The target is F-box/LRR-repeat protein 7-like isoform X3 from Aethina tumida.

Target sequence: MDRLPEALILNMFKKLPPKDLYQVQMVCSQWRRIAFSPILWKVIDANAEVPTKVLKQLIQNAHLLEELILQDRKDVDEILCLVAEYPSNLKVLKLFNCWGTNDCQNIAHSGLIKMVKVCPMLCTFHFDQCLEEVSFDFLRILSRKEGASIYFREVRVII

Starting binder sequence: GKEVHPSILNATPAQQKRRFRLWFESNARLMELKAFDDPDMTPEKLADKYRKLGVARRAYDVLMAAIDAGESKAVVQERAQDLQDAVNDMDN

Computed backbone of the complex, before any changes:
């Protein structure tokens, strides 16, 4: 009994919206492996519907990641810690309506600073409803990167 | 970033104020960081930087007051543009 070629399955997955792509990993081991192919995850866009465990598995496999978007989440401190362990290619971080933990609304600036230190290509940040202030130390370390920017939604700070 | 994006004006007053506050405070802090790290800085240049920050602070206060007063989107847009122009002037 012939199986579909992996390339055909991959091309099918490339056409799926992210919400459907998160679900195909449950079908079988072949589809799960292909669904975690790094080429599918240059952009991770994860809202509250994506379980923390699934998001962590994606990050561990997304070595081609260029853009991470987190929205409506309360696990951001642990997610950023994990991303810092895999710091290749990430260029853009977007945090919208996010808490550091279930119990702490403020996202730890130490995590943001570590991201800047370990992600050499990371230069663009978008924040909305996730910071009460932008720490002096974060601005200082970011000012040493060429071409860095912070957006507070659509209002840009050119570092 | 010289133009205020229209989607900002569709946000709640609290969201607008928070976004502009973070933006203005970040720019003010960056001006200070760059000025105090500049080996060619003179007292005259530093005084001029703080004069321009004062202009931007006043534009910021006017914008906050317009949002708090519930002024029209056109007025808030004009005040936000004034603030952006004043902040951009600090880089000169």
């Amino acid at each position: 009994m012939d199986r579909l070629p992996e390339a055909l399955i991959l091309n099918m997955f490339k056409k799926l919206p992210p919400k459907d792509l998160y679900q195909v990993q449950m079908v079988c081991s072949q589809w799960r492996r292909i669904a975690f192919s790094p080429i599918l995850w240059k952009v991770i866009d994860a809202n509250a519907e994506v379980p923390t465990k699934v998001l962590k598995q994606l990050i561990q496999n997304a070595h081609l990641l260029e853009e991470l978007i987190l929205q409506d989440r309360k696990d951001v401190d642990e997610i950023l810690c994990l991303v810092a362990e895999y710091p290749s290619n990430l260029k853009v971080l977007k945090l919208f309506n996010c808490w550091g933990t279930n119990d702490c609304q403020n996202i730890a600036h130490s995590g943001l600073i570590k991201m800047v230190k370990v992600c050499p290509m990371l230069c663009t940040f978008h924040f909305d409803q996730c910071l009460e202030e932008v720490s002096f130390d974060f601005l200082r370390i970011l000012s040493r990167k060429e071409g860095a920017s912070i957006y507070f939604r659509e209002v840009r700070v050119i570092i | 970033g010289k133009e205020v994006h229209p989607s900002i004006l569709n946000a709640t007053p609290a969201q607008q104020k928070r976004r502009f506050r973070l933006w203005f405070e970040s720019n003010a802090r960056l001006m200070e960081l760059k000025a105090f790290d500049d080996p060619d800085m003179t007292p005259e240049k530093l005084a001029d930087k703080y004069r321009k920050l004062g202009v931007a602070r006043r534009a910021y206060d006017v914008l906050m007051a317009a949002i708090d007063a519930g002024e029209s989107k056109a007025v808030v847009q004009e005040r936000a543009q004034d603030l952006q122009d004043a902040v951009n002037d600090m880089d000169n």

All structures and changes in binding described here are computed predictions, not measurements.

## Candidate 1: Arg21Pro

Arg21, in the binder's second helix, forms a salt bridge with target Glu132 and a hydrogen bond to its backbone. Proline here is predicted to be very harmful, so the starting design remains the current lead. The variant cannot be placed reliably on the target, probably because proline both removes these bonds and disrupts the helix.

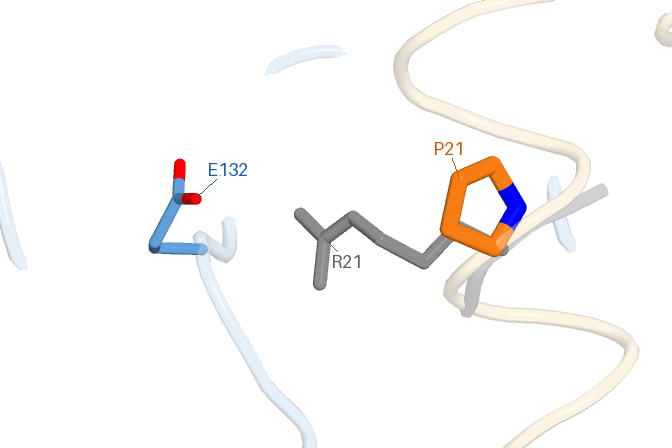
Arg21Pro near target Glu132, overlaid on the earlier pose, with the old side chain gray, the new one orange and target residues blue. Dashes in these pictures mark polar contacts in a single prediction; the text counts only contacts that most of the models share.

## Candidate 2: Ile8Leu and Lys34Trp

In the binder, Ile8 of the first helix rests against target Val155, while Lys34 of the second grazes target Ile158 and Ile159. The calculation strongly disfavors the pair, and neither mutation is kept. No dependable binding arrangement emerges, and the effect of altered branching cannot be separated from that of added bulk.

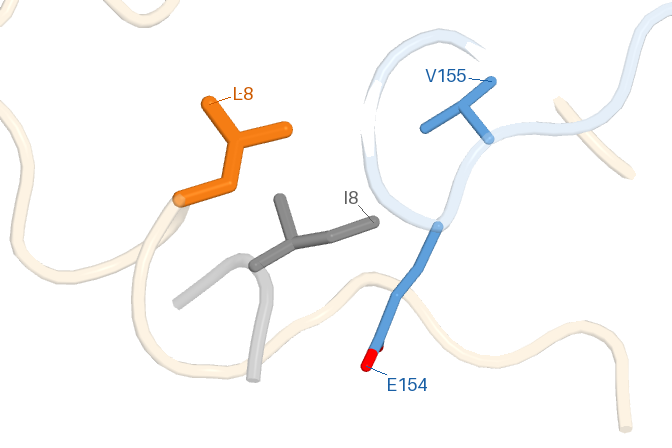
Ile8Leu beside target Glu154 and Val155.

## Candidate 3: Trp23Ala

Trp23, in the binder's second helix, lies against target Phe152, Val155, Arg156 and Val157 and hydrogen-bonds to the Arg156 backbone. Trimming it to alanine is predicted to be very helpful, and this candidate becomes the current lead.

Ala23 retains only the contact with Val155. A plausible explanation is that tryptophan crowds this stretch of the target, whereas a methyl group lets the helix settle. A residue with many contacts does not necessarily fit well.

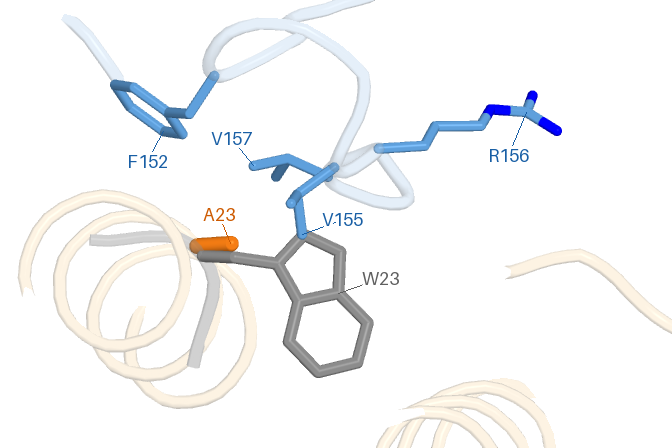
Trp23Ala with target Phe152, Val155, Arg156 and Val157.

## Candidate 4: Ser26Ile

About a turn along the helix, binder Ser26 touches target Leu139 and Val157. Isoleucine is strongly disfavored by the calculation and is discarded. The model finds no convincing placement for the variant. Although the neighbors are hydrophobic, the space between them may be too tight for a larger, branched side chain.

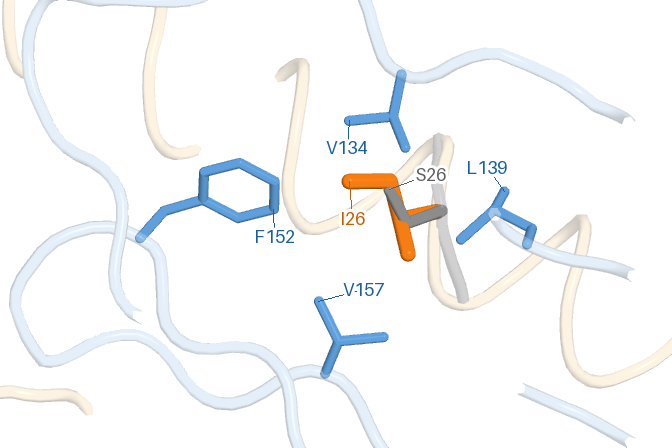
Ser26Ile overlaid on the earlier pose, among target Val134, Leu139, Phe152 and Val157.

## Candidate 5: Ala23Tyr and Asn27Tyr

Binder Ala23 contacts target Val155, and binder Asn27 meets target Val157 while hydrogen-bonding to the backbone of Ile158. Placing tyrosine at both positions is predicted to do considerable harm, so the current lead stands.

The binder shifts: Tyr23 lies on target Phe152, Tyr27 touches target Ile150 and bonds to its backbone, and binder Arg19 loses contact with target Arg153. The rings appear too large for the previous arrangement, which agrees with candidate 3, although neither can be blamed individually.

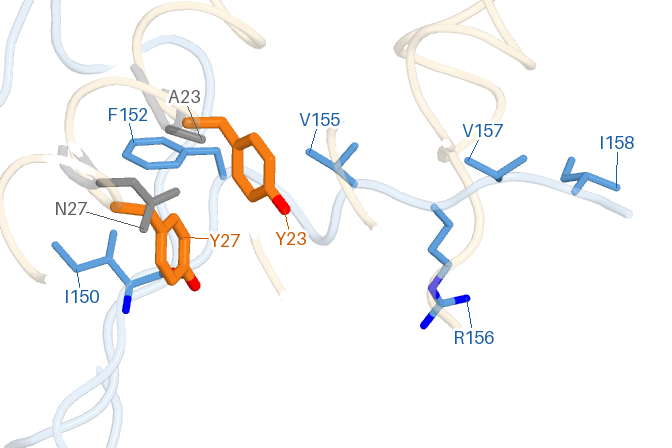
Ala23Tyr and Asn27Tyr with target Ile150, Phe152 and Val155 through Ile158.

## Candidate 6: Asn88Arg

Asn88, in the binder's fourth helix, leans on target Ile158. The mutation is predicted to be harmless but offers no gain and is not retained. Arg88 only brushes Ile158, suggesting that this contact contributes little.

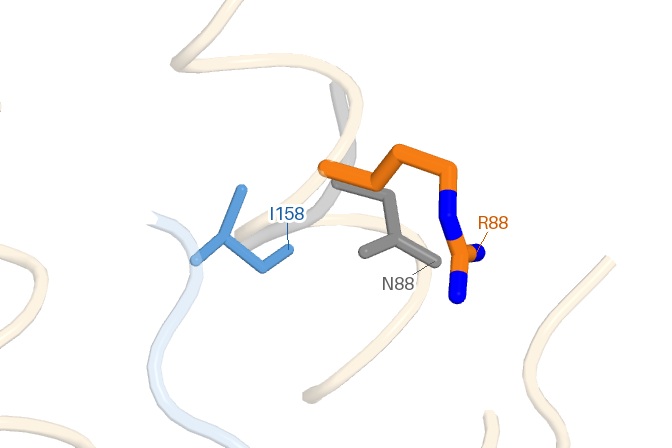
Asn88Arg next to target Ile158.

## Candidate 7: Arg29Lys and Leu33Ile

Arg29 and Leu33 of the binder's second helix both cover target Phe136 and Leu139, with Leu33 also reaching target Arg140. The calculation favors this pair, which is carried into the current lead.

Both new residues preserve those contacts, and Lys29 adds a hydrogen bond to the backbone of target Val134. Lysine can lay its carbon chain on a hydrophobic surface while offering its amino group to a carbonyl. That may explain the gain, but so could a closer fit of Ile33.

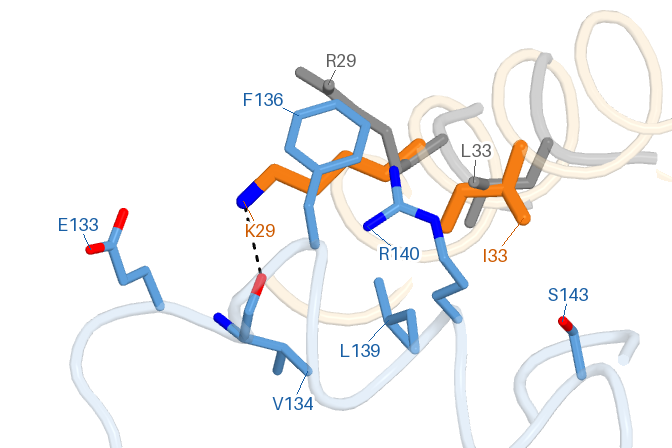
Arg29Lys and Leu33Ile with target Glu133, Val134, Phe136, Leu139, Arg140 and Ser143.

## Candidate 8: Arg19Val

Arg19, early in the binder's second helix, forms salt bridges with target Asp128 and Glu154 and lies along target Phe152 and the like-charged Arg153. A large penalty is predicted for valine, and the mutation is dropped.

Val19 scarcely reaches Phe152 and Arg153, and the binder moves, losing contacts at its Ile8, Ala23 and Ser26. The short side chain probably cannot span the gap, and it has no polar group to offer the acidic residues.

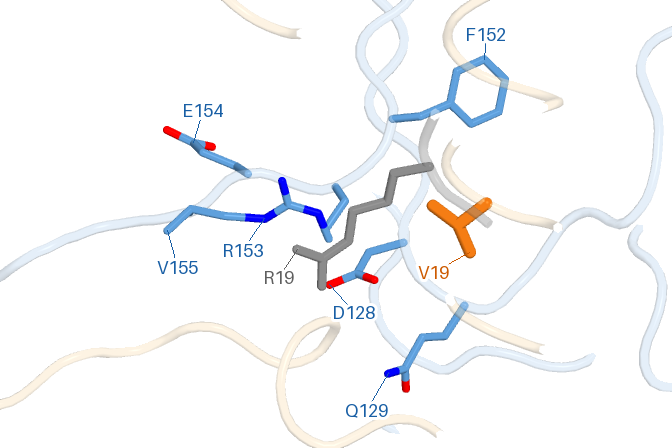
Arg19Val facing target Asp128, Gln129 and Phe152 through Val155.

## Candidate 9: Gln77Arg

Gln77, in the binder's fourth helix, has no lasting contact with the target. The calculation is indifferent to arginine here, and the current lead is unchanged. Arg77 also stays clear of the interface. A hydrogen bond appears elsewhere, between binder Ser7 and target Glu154, without evident benefit.

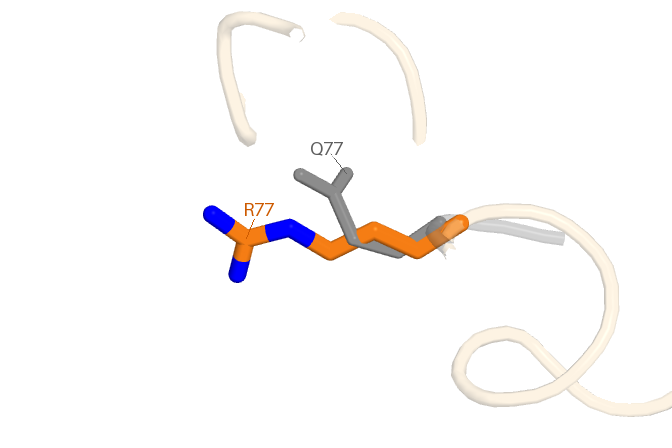
Gln77Arg, with no target residue near enough to draw.

## Candidate 10: Asp37Glu

Asp37, late in the binder's second helix, pairs with target Arg144. Lengthening it to glutamate is predicted to be harmless, though no better, and aspartate stays. Glu37 forms salt bridges with both Arg140 and Arg144 of the target. The added attraction may be offset by the cost of immobilizing flexible side chains and displacing their water.

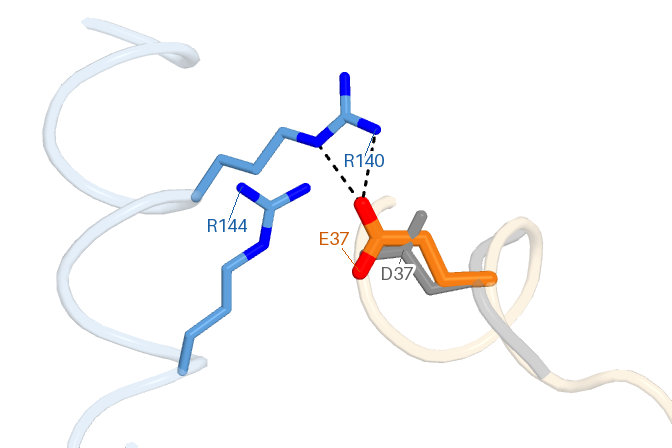
Asp37Glu with target Arg140 and Arg144.

## Candidate 11: Leu30Ala

Leu30, in the binder's second helix, nestles against target Leu139 and Ile159. Alanine is predicted to be highly harmful and is rejected. No trustworthy complex is obtained, which suggests that leucine fills an important hydrophobic space. The truncation that suits position 23 does not transfer to this site two turns away.

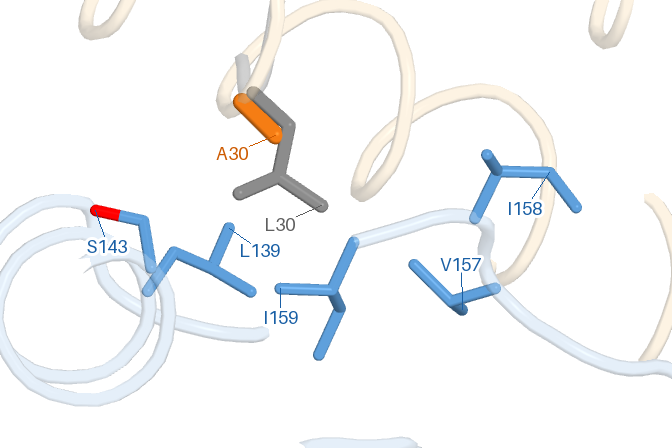
Leu30Ala overlaid on the earlier pose, near target Leu139, Ser143 and Val157 through Ile159.

## Candidate 12: Lys2Met

Lys2, in the binder's N-terminal strand, holds its positive charge close to target Arg156. Methionine is favored by the calculation, making this candidate the current lead.

Met2 rests on target Val155, and backbone hydrogen bonds now join binder Gly1 to target Ile158 and binder Glu3 to target Arg156. Replacing repulsion with a hydrophobic contact likely allows the strands to pair. This seems to outweigh the loss of contacts from binder Arg18 and Asn27 to target Leu131 and Val157, respectively.

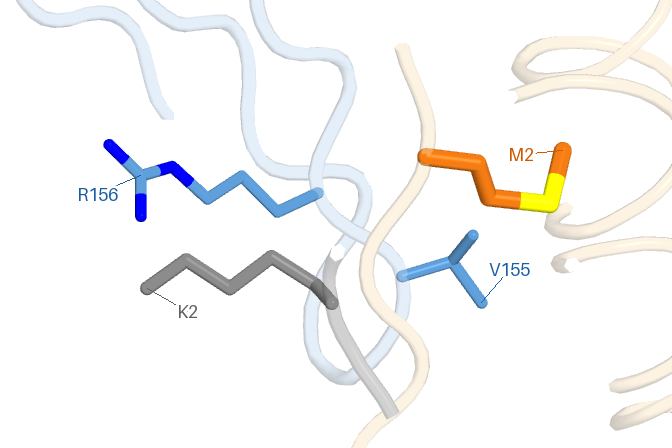
Lys2Met beside target Val155 and Arg156, with the previous binder overlaid on the new pose.

## Candidate 13: Arg19Trp and Leu22Thr

Binder Arg19 bridges to target Asp128 and Glu154, while nearby binder Leu22 touches target Glu133 and Phe152. Together the mutations are predicted to be neutral, and they are not adopted.

Trp19 hydrogen-bonds to Asp128 and spreads over target Phe152, Arg153 and Glu154, while Thr22 meets target Glu132 and Phe152. Binder Arg18 gains a salt bridge to Glu132 as some packing elsewhere is lost. Tryptophan may supply the reach and hydrogen bonding that valine lacks, although the paired mutations could also mask each other's effects.

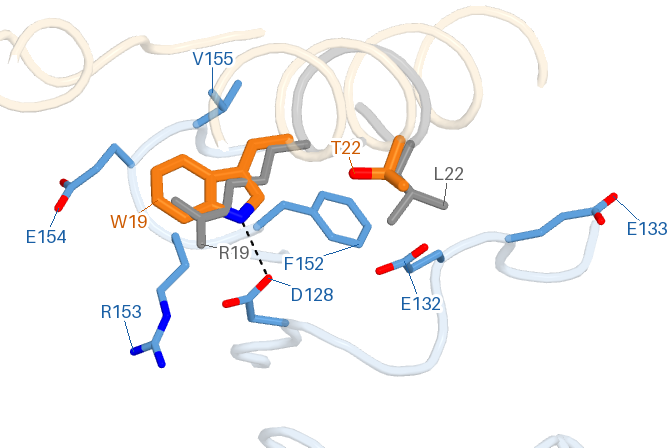
Arg19Trp and Leu22Thr with target Asp128, Glu132, Glu133 and Phe152 through Val155.

## Candidate 14: Glu3Pro and Arg19Pro

Glu3 in the binder's strand holds target Arg156 through backbone hydrogen bonding and a salt bridge, and binder Arg19 engages target Asp128 and Glu154. The calculation disfavors the prolines, leaving the current lead in place.

In the shifted complex, Pro3 touches target Phe96, Pro19 meets target Phe152, Arg153 and Val155, and the strand pairing is lost. Proline has neither a charge nor a backbone amide hydrogen, so either mutation could contribute to the loss.

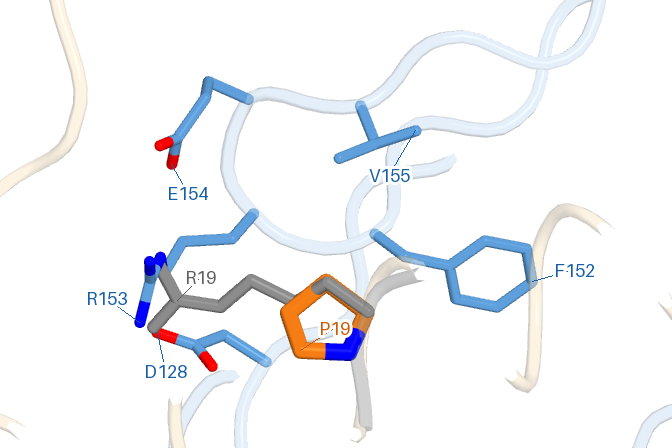
Arg19Pro near target Asp128 and Phe152 through Val155.

## Candidate 15: Tyr60Phe and Asp91Ala

Neither Tyr60 in the binder's third helix nor Asp91 in its fourth touches the target consistently. The pair is predicted to be harmless, with no advantage, and is left out. Phe60 and Ala91 likewise make no steady contact, which probably explains the lack of effect.

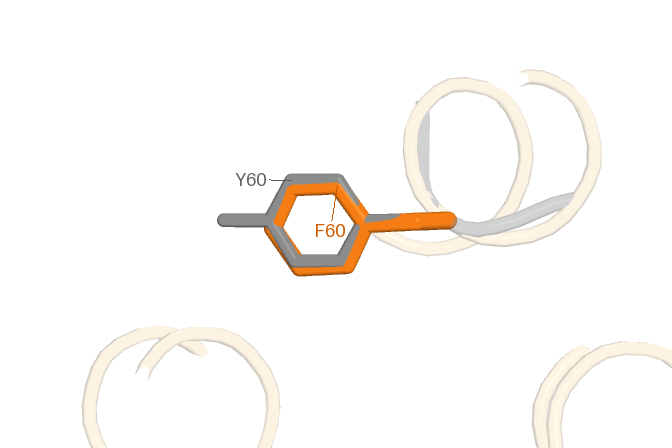
Tyr60Phe, with no target residue within drawing distance.

## Candidate 16: Val4Lys

Val4, in the binder's strand, makes only glancing contact with target Glu154 and Val155. Lysine is predicted to be harmful, so valine is retained.

Lys4 finds no stable partner, and the binder shifts. Its Gly1 and Glu3 lose their backbone bonds to the target, and its Met2 leaves Val155. Valine's preference for an extended backbone may support strand pairing even though its side chain touches little.

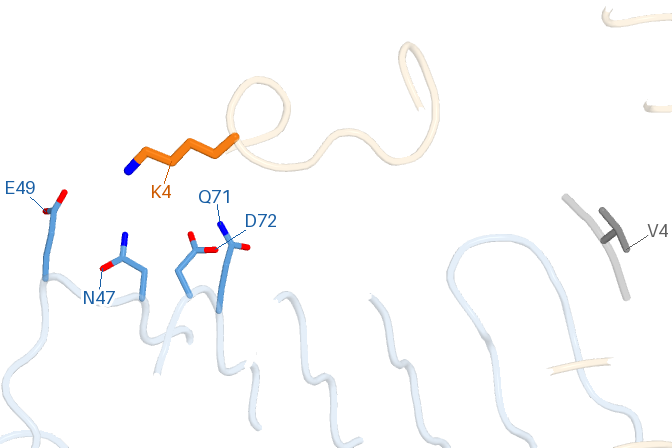
Val4Lys with target Asn47, Glu49, Gln71 and Asp72, and the previous binder overlaid on the new pose.

## The resulting design

Candidate 12 ranks best overall. It combines Lys2Met, Trp23Ala, Arg29Lys and Leu33Ile, is strongly favored over the start, and has a confidently predicted interface.

Final binder sequence: GMEVHPSILNATPAQQKRRFRLAFESNAKLMEIKAFDDPDMTPEKLADKYRKLGVARRAYDVLMAAIDAGESKAVVQERAQDLQDAVNDMDN

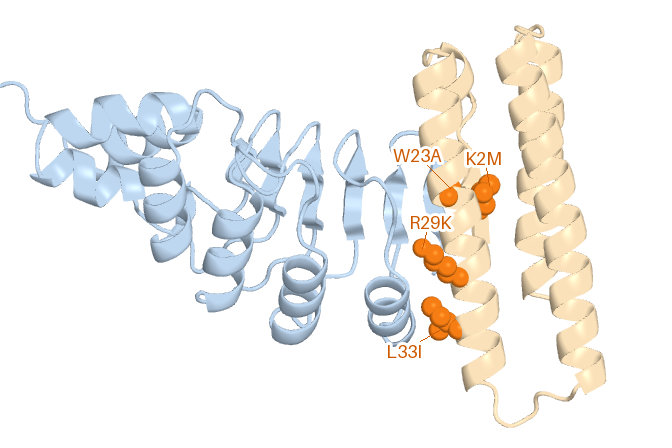
The final complex, with the target pale blue, the binder pale orange and side chains that differ from the start as orange spheres.

The predictions favor a binder that presents a short strand and a closely fitted helix. Binder Gly1, Glu3 and His5 make backbone hydrogen bonds with target Ile158, Arg156 and Glu154, respectively. This pairing does better with methionine at position 2 and valine at position 4 than with lysine at either. Binder Met2, Ile8 and Phe20 provide hydrophobic cover for target Val155.

On the helix, position 19 appears to need a long side chain that can donate a hydrogen bond to target Asp128, while binder Arg21 bonds to the backbone of target Glu132. Small residues are preferred at positions 23 and 26. Farther along, binder Lys29, Leu30 and Ile33 supply the aliphatic bulk that covers the target patch formed by Phe136, Leu139 and Ile159.

The calculation gives little reward for an extra peripheral salt bridge or for the mutations tried in the third and fourth helices. It argues against proline in the contacting strand or helix, bulk at positions 23 and 26, and short side chains at positions 19 and 30.